# Mutating an antibody Fv against a DUF1579 protein

The surface covered by this antibody Fv belongs to a DUF1579 domain-containing protein from Micrococcales. It combines strands and loops, offering aromatic and aliphatic side chains, exposed backbone and a few acidic groups.

Target: MSVVDHLSPMRGQWHGTNRLRLMPTDDYQASTATAAIAVTAVRFVSIAYTWSDGDAPQDGLILVGGDADSASGVWQDSWHTGPTWMTFSGGIGQDDVLRLTGSYPAESGPDWGWHIHIRPQDATITMHNLVPGQEPYQVVELALESVG

Starting Fv: VH: DVQLQESGPSLVKPSQTLSLTCSVTGDRYSSNRWSWIRKFPGNRLEYMGYVTFFIGPDYNPSLKSRISITRDTSKNQYYLDLNSVTTEDTATYYCANRYLGYWGQGTLVTVSA VL: DIVLTQSPATLSVTPGNSVSLSCRASQSVEDKLHWYQQKSHESPRLLIKYASKSVSGIPSRFRGRGRGTRFRLSINSVETEDFGMYFCQQDVEFPPTFGGGTKLEIK

Modelled complex:
Amino acid sequence: MSVVDHLSPMRGQWHGTNRLRLMPTDDYQASTATAAIAVTAVRFVSIAYTWSDGDAPQDGLILVGGDADSASGVWQDSWHTGPTWMTFSGGIGQDDVLRLTGSYPAESGPDWGWHIHIRPQDATITMHNLVPGQEPYQVVELALESVG
Amino acid sequence: DVQLQESGPSLVKPSQTLSLTCSVTGDRYSSNRWSWIRKFPGNRLEYMGYVTFFIGPDYNPSLKSRISITRDTSKNQYYLDLNSVTTEDTATYYCANRYLGYWGQGTLVTVSA
Amino acid sequence: DIVLTQSPATLSVTPGNSVSLSCRASQSVEDKLHWYQQKSHESPRLLIKYASKSVSGIPSRFRGRGRGTRFRLSINSVETEDFGMYFCQQDVEFPPTFGGGTKLEIK
């Protein structure tokens, strides 16, 4: 099964809620969100979304493709990322969740992990931080409802 | 409420590295990004770059070969290193949050032989 | 980089009178134009965000307007505490840039 086929229920225009926290003990901060999810370049799904940090507008893009055992993607977000794309690899689990694994440099020691989980069944995207030697924790939840 | 304070030497010799620390106290969750800005004699402000809580820095292209901004999240401290300074780097250096709504008090750094 | 040109360079005013400061951008910055005040020996203070939006704790006599390339900051009934430097700043594209400033001084 291709990533395009797997994510086909998510195609279209969406609105919803973005929830963001920095640490596992923090309360989430919620904002209104939108997403436009489309097939692009035949074999990829683009997820273009908006959210806000207070009244400051933010946006991001996830581009993902491949197959159930060999998915890959890139991500850029106006708030979360620097000047370069984050790159990801992963696959679709038995629970139908597309899990993308990436990493970023720490100032010292091993790279830290950043994982993106895409759940087409309930139109939810979550993002998780992983400090080596600690349990992963959720930082972002983007929960979508179809327009109209 | 977030409070920011710059610290470091007030005098640096030409060709050396200028190194400053921004210490952040209070509710750090109001920002995931800390910026460095400098004000030259004559009131010109220049945005230097930033570092974020999770993912890497970005720098003003005019400084990209000389600047490094790093962090120690366990101490809630953010560091500016500017290499190969000249007298033209004499300025008041500020740290600020993402939307530049909270600024430190500033520290004057003079580059002189 | 986007150049912001502020005028006048110096503006002399008697307290109680109103003033208007200009900021022009070399290309459109949409509404992503912010205004700062800096008094002697103090750090910059954000006065107006997104061209016209108020900032908590800033007196209502400070008002901003504009979009695109032309922006103004108005100060109704200037008070003695308002004297100092005023800067505009854009963040539509990286790096953010600042105007050269307007000095507001007592007449």

Nothing was measured in the laboratory: all structures and effects were computed. Binder residues carry the prefix VH or VL and are numbered sequentially along each chain. Each mutant was compared with the reference, the best design up to that point.

## 1. VH Y99W + VL Y50L

VH Y99, in CDR-H3, hydrogen-bonded to target D53 and Q58 and lay against D53 and A56. VL Y50, in CDR-L2, rested on target A56 and P57.

Predicted affinity fell sharply, and the starting design remained the reference. The mutant could not be placed reliably on the target. Both tyrosines had been removed from one patch, so the loss could not be assigned to either.

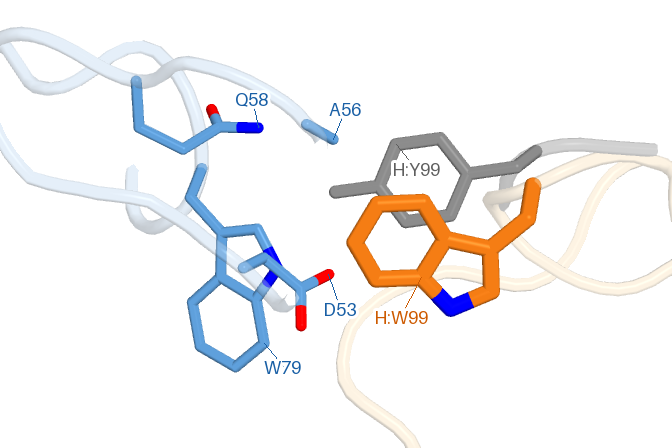
VH Y99W, overlaid on the earlier design's pose near target D53, A56, Q58 and W79, with the old side chain gray, the new one orange and the target blue. These views use one predicted model apiece and draw its polar contacts as dashes; a bond that most other predictions lack is treated as absent in the text.

## 2. VH F54L + VH Y99F

VH F54, in CDR-H2, nestled among target L22, Y104, W114, N129 and V139, while VH Y99 hydrogen-bonded to target D53 and Q58.

The pair was predicted to be strongly deleterious and was discarded. No dependable binding mode emerged. Leucine offers less surface than an aromatic ring, and phenylalanine lacks tyrosine's hydroxyl; either change could have contributed.

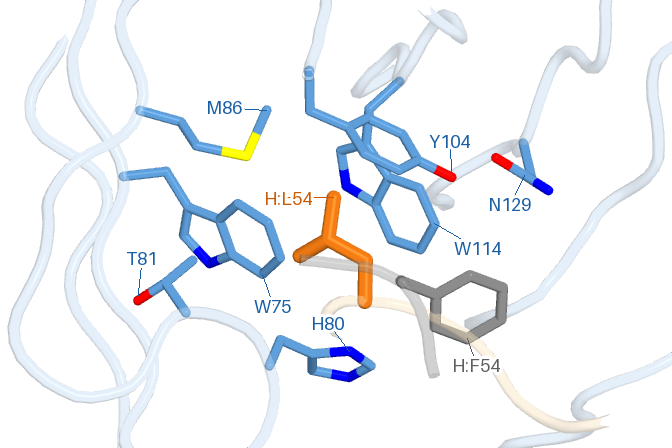
VH F54L with target W75, H80, Y104, W114 and N129.

## 3. VH D58E

VH D58, in CDR-H2, leaned on target P83.

The mutation was predicted to be neutral and was not retained. Glutamate touched the same proline, suggesting that the site had room for an extra methylene but nothing to gain from it.

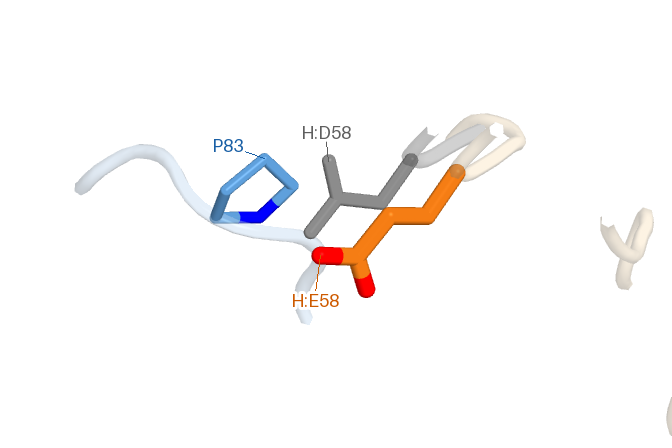
VH D58E beside target P83.

## 4. VH R98D

VH R98, in CDR-H3, hydrogen-bonded to the backbone of target S78 and W79 and lay along the W79 side chain.

A large predicted loss followed, leaving the reference unchanged. The mutant's position on the target was uncertain. Aspartate is short and cannot donate hydrogen bonds to backbone carbonyls as arginine does, and its charge was probably unwelcome near target D53.

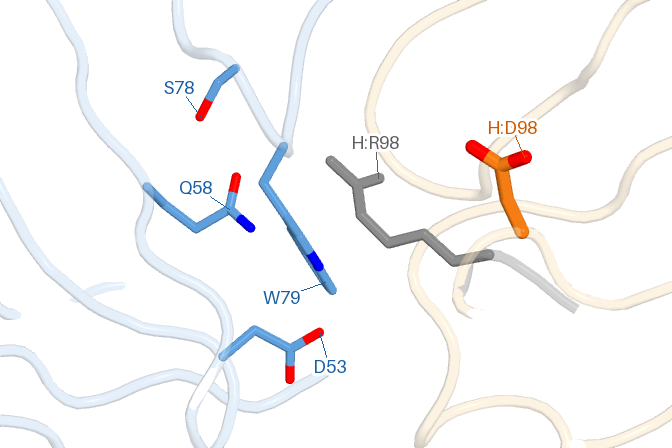
VH R98D, overlaid on the earlier design's pose near target D53, Q58, S78 and W79.

## 5. VH I55F

VH I55, in CDR-H2, sat among target W75, H80, T81, M86 and Y104.

This mutant was expected to be a stronger binder and became the reference. Phenylalanine reached target W114 and kept the other neighbours except T81; elsewhere, VL Y50 lost contact with target P57. The larger, flat ring probably filled this aromatic-rich pocket better than isoleucine had.

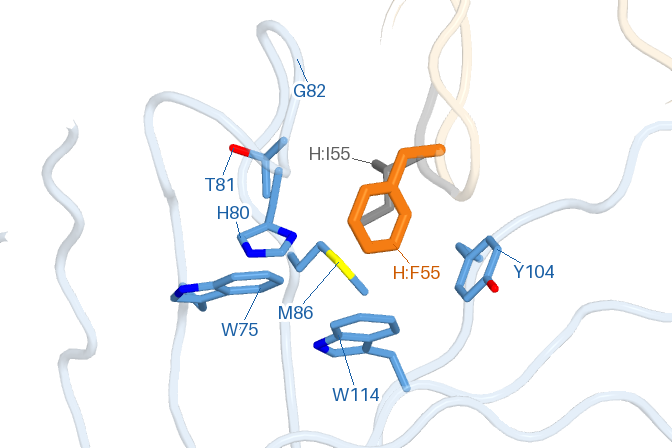
VH I55F among target W75, H80, M86, Y104 and W114.

## 6. VH Y99W

In the new reference, VH Y99 still hydrogen-bonded to target D53 and Q58 and touched A56.

Tryptophan was expected to reduce affinity greatly and was rejected. No reliable complex was obtained, even with VL Y50 intact. The bulkier indole probably fitted poorly and could not place a polar group where the hydroxyl had been.

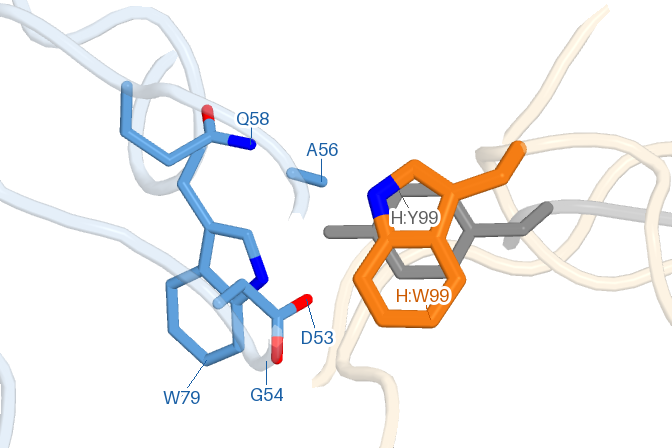
VH Y99W with target D53, A56, Q58 and W79.

## 7. VH Y99F

This mutation kept the ring of VH Y99, which touched target D53 and A56, but removed the hydroxyl directed at D53 and Q58.

Predicted affinity fell, though less than with tryptophan, and tyrosine stayed. Phenylalanine retained only the contact with target A56, while VH R98 stopped packing against target W79. Together, the two substitutions suggested that both the ring's size and its hydroxyl mattered.

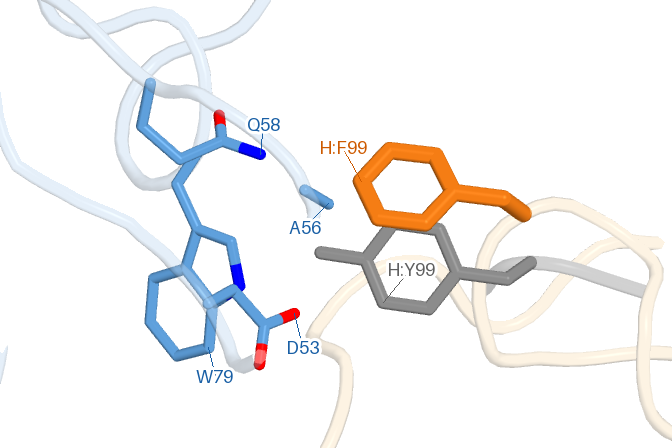
VH Y99F with target D53, A56, Q58 and W79.

## 8. VH N32G

VH N32, in CDR-H1, contacted target L22 and W79 and hydrogen-bonded to the W79 backbone.

The mutant was expected to be a weaker binder and was set aside. Glycine only grazed target W79. Removing the side chain plausibly cost both packing and a polar anchor, and may have loosened the loop.

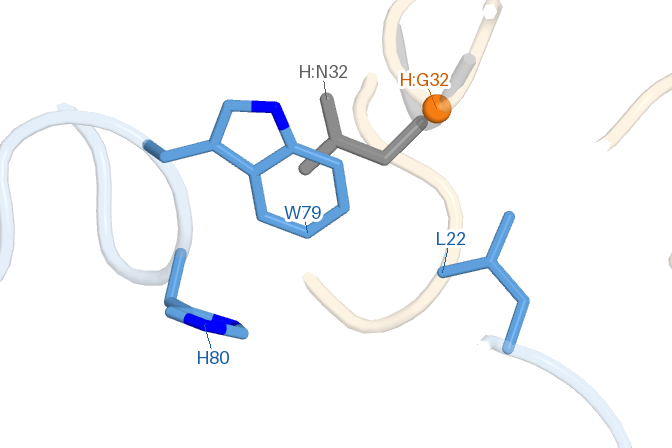
VH N32G near target L22, W79 and H80.

## 9. VH R33N + VL K32R

VH R33, in CDR-H1, brushed target S78. VL K32, in CDR-L1, had no persistent partner on the target.

The combination was predicted to be beneficial, and both mutations entered the reference. VH N33 settled against target W79, whereas VL R32 only skimmed target P57. VH T52 gained a hydrogen bond to the target H80 backbone and VL Y50 regained target P57, although VH R98 lost its packing on W79. The smaller asparagine may have let the target loop seat better, but neither mutation was tested alone.

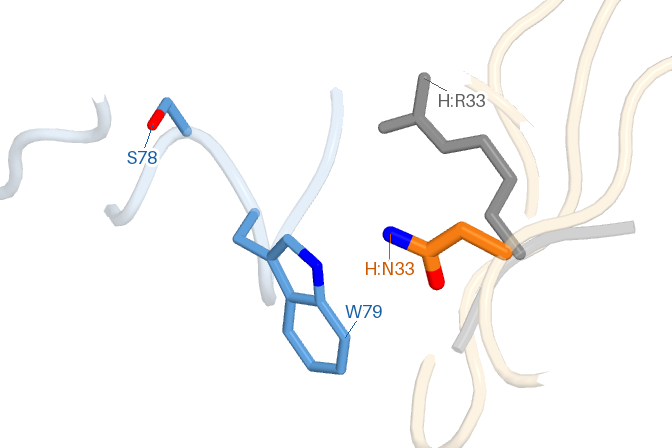
VH R33N beside target S78 and W79.

## 10. VH F54V + VL R32S

VH F54 occupied its pocket among target L22, Y104, W114, N129 and V139. VL R32 made only glancing contact with target P57.

Predicted affinity dropped steeply, so neither mutation was kept. The mutant had no well-defined pose. As with leucine earlier, a smaller side chain at VH 54 may have left the pocket underfilled, though both substitutions were accompanied by another mutation.

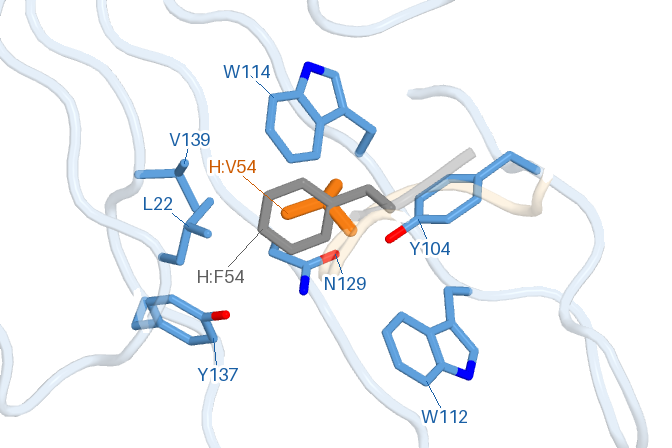
VH F54V among target L22, Y104, W114, N129 and V139.

## 11. VH Y29K

VH Y29, in CDR-H1, had first touched target L22, M23 and D26, but in this reference it rested on target Q29.

The predicted effect was neutral, and the reference stood. Lysine found no lasting partner, and VH N32 lost its packing against target W79. The tyrosine's shifting contacts evidently contributed little.

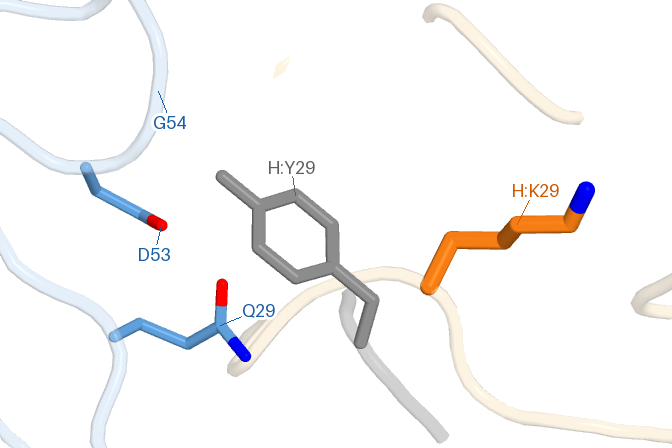
VH Y29K near target Q29, D53 and G54.

## 12. VH D58L + VL R32M

VH D58 lay against target P83, and VL R32 lightly touched target P57.

Together, these mutations were expected to weaken binding severely, and they were dropped. No trustworthy pose was found. Both exchanged a charged side chain for a hydrophobic one, but the modest original contacts did not explain so large an effect.

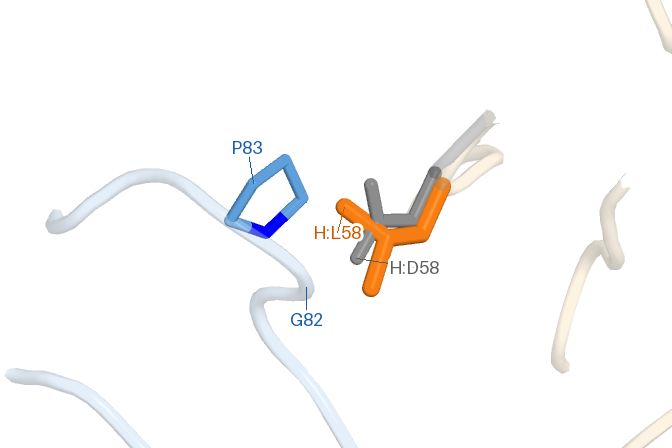
VH D58L, overlaid on the earlier design's pose near target G82 and P83.

## 13. VH N33I + VH F53I

VH N33 contacted target W79, while VH F53, in CDR-H2, covered target L22 and M23.

The result was a large predicted loss, and the reference was retained. Neither isoleucine held a stable contact. VH T52 lost its hydrogen bond to the target H80 backbone, although VH R98 recovered its packing on target W79. Branched isoleucine perhaps matched neither the compact amide nor the broad ring it replaced; their shares could not be separated.

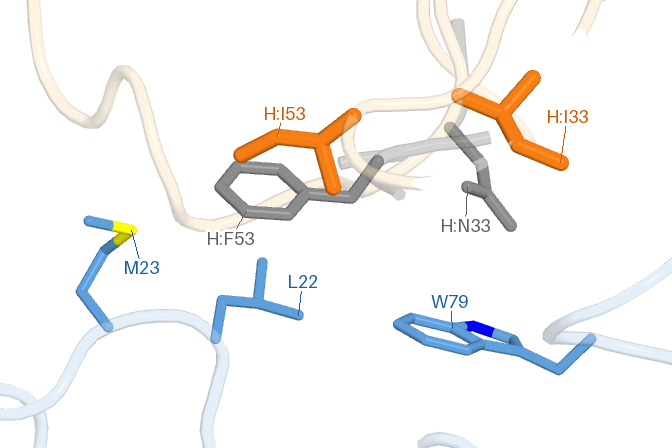
VH N33I + VH F53I with target L22, M23 and W79.

## 14. VH P57S

VH P57, in CDR-H2, made only marginal contact with target P83.

Predicted affinity rose, and the mutant became the reference. Serine merely brushed target G82 and P83, while VH R28 gained contact with target M23. Serine's own contacts hardly explained the gain; releasing proline's backbone constraint may have let the loop settle more favorably.

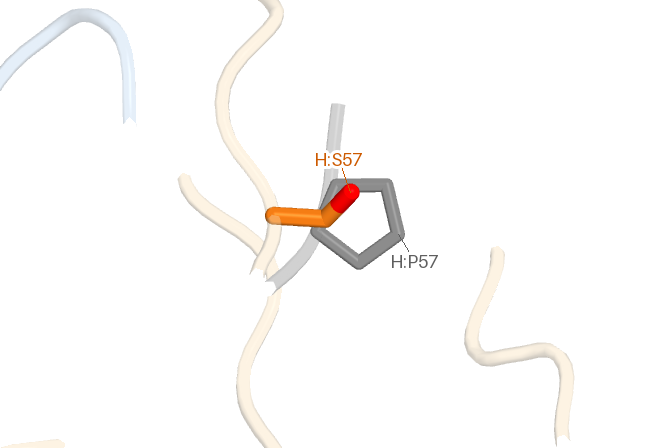
VH P57S, with no target residue close enough to be drawn.

## What the predictions favor on this target

The best design carried VH R33N + VH I55F + VH P57S + VL K32R. It was expected to be a much stronger binder than the starting Fv, although confidence in its modelled interface was only moderate.

Final Fv: VH: DVQLQESGPSLVKPSQTLSLTCSVTGDRYSSNNWSWIRKFPGNRLEYMGYVTFFFGSDYNPSLKSRISITRDTSKNQYYLDLNSVTTEDTATYYCANRYLGYWGQGTLVTVSA VL: DIVLTQSPATLSVTPGNSVSLSCRASQSVEDRLHWYQQKSHESPRLLIKYASKSVSGIPSRFRGRGRGTRFRLSINSVETEDFGMYFCQQDVEFPPTFGGGTKLEIK

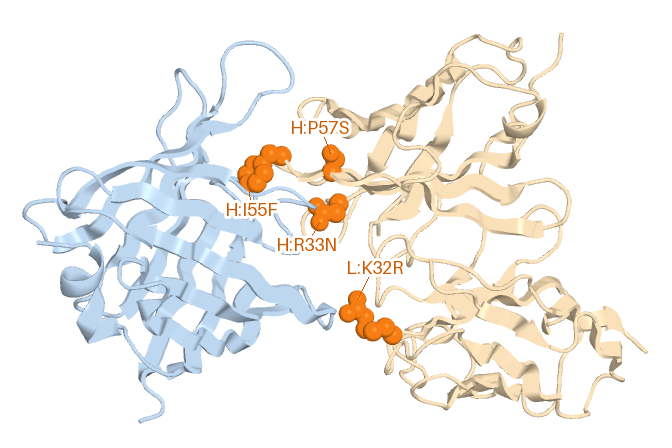
The final complex, with the target pale blue, the binder pale orange and side chains differing from the start shown as orange spheres.

The predictions favored an aromatic CDR-H2: VH F53 over target L22 and M23, VH F54 against target W114 and V139, and VH F55 among target W75, M86 and Y104. Only at VH 55 was the ring's advantage isolated. Nearby, serine was preferred to proline at VH 57.

Polar recognition favored tyrosine at VH 99, bonding to target D53 and Q58, and arginine at VH 98, bonding to the target S78 and W79 backbone. Asparagine suited VH 32, while VH N33 and VL R32 were supported as a pair. Salt bridges from VH R28 to target D26 and VL K49 to target D55 were modelled but untested. VH 29 tolerated lysine, and VH 58 either acid.

The changes to avoid were tryptophan or phenylalanine at VH 99, aspartate at VH 98 and glycine at VH 32. On the weaker evidence of paired mutations, the predictions also disfavored aliphatic replacements at VH 33, 53, 54 and 58, and serine or methionine at VL 32.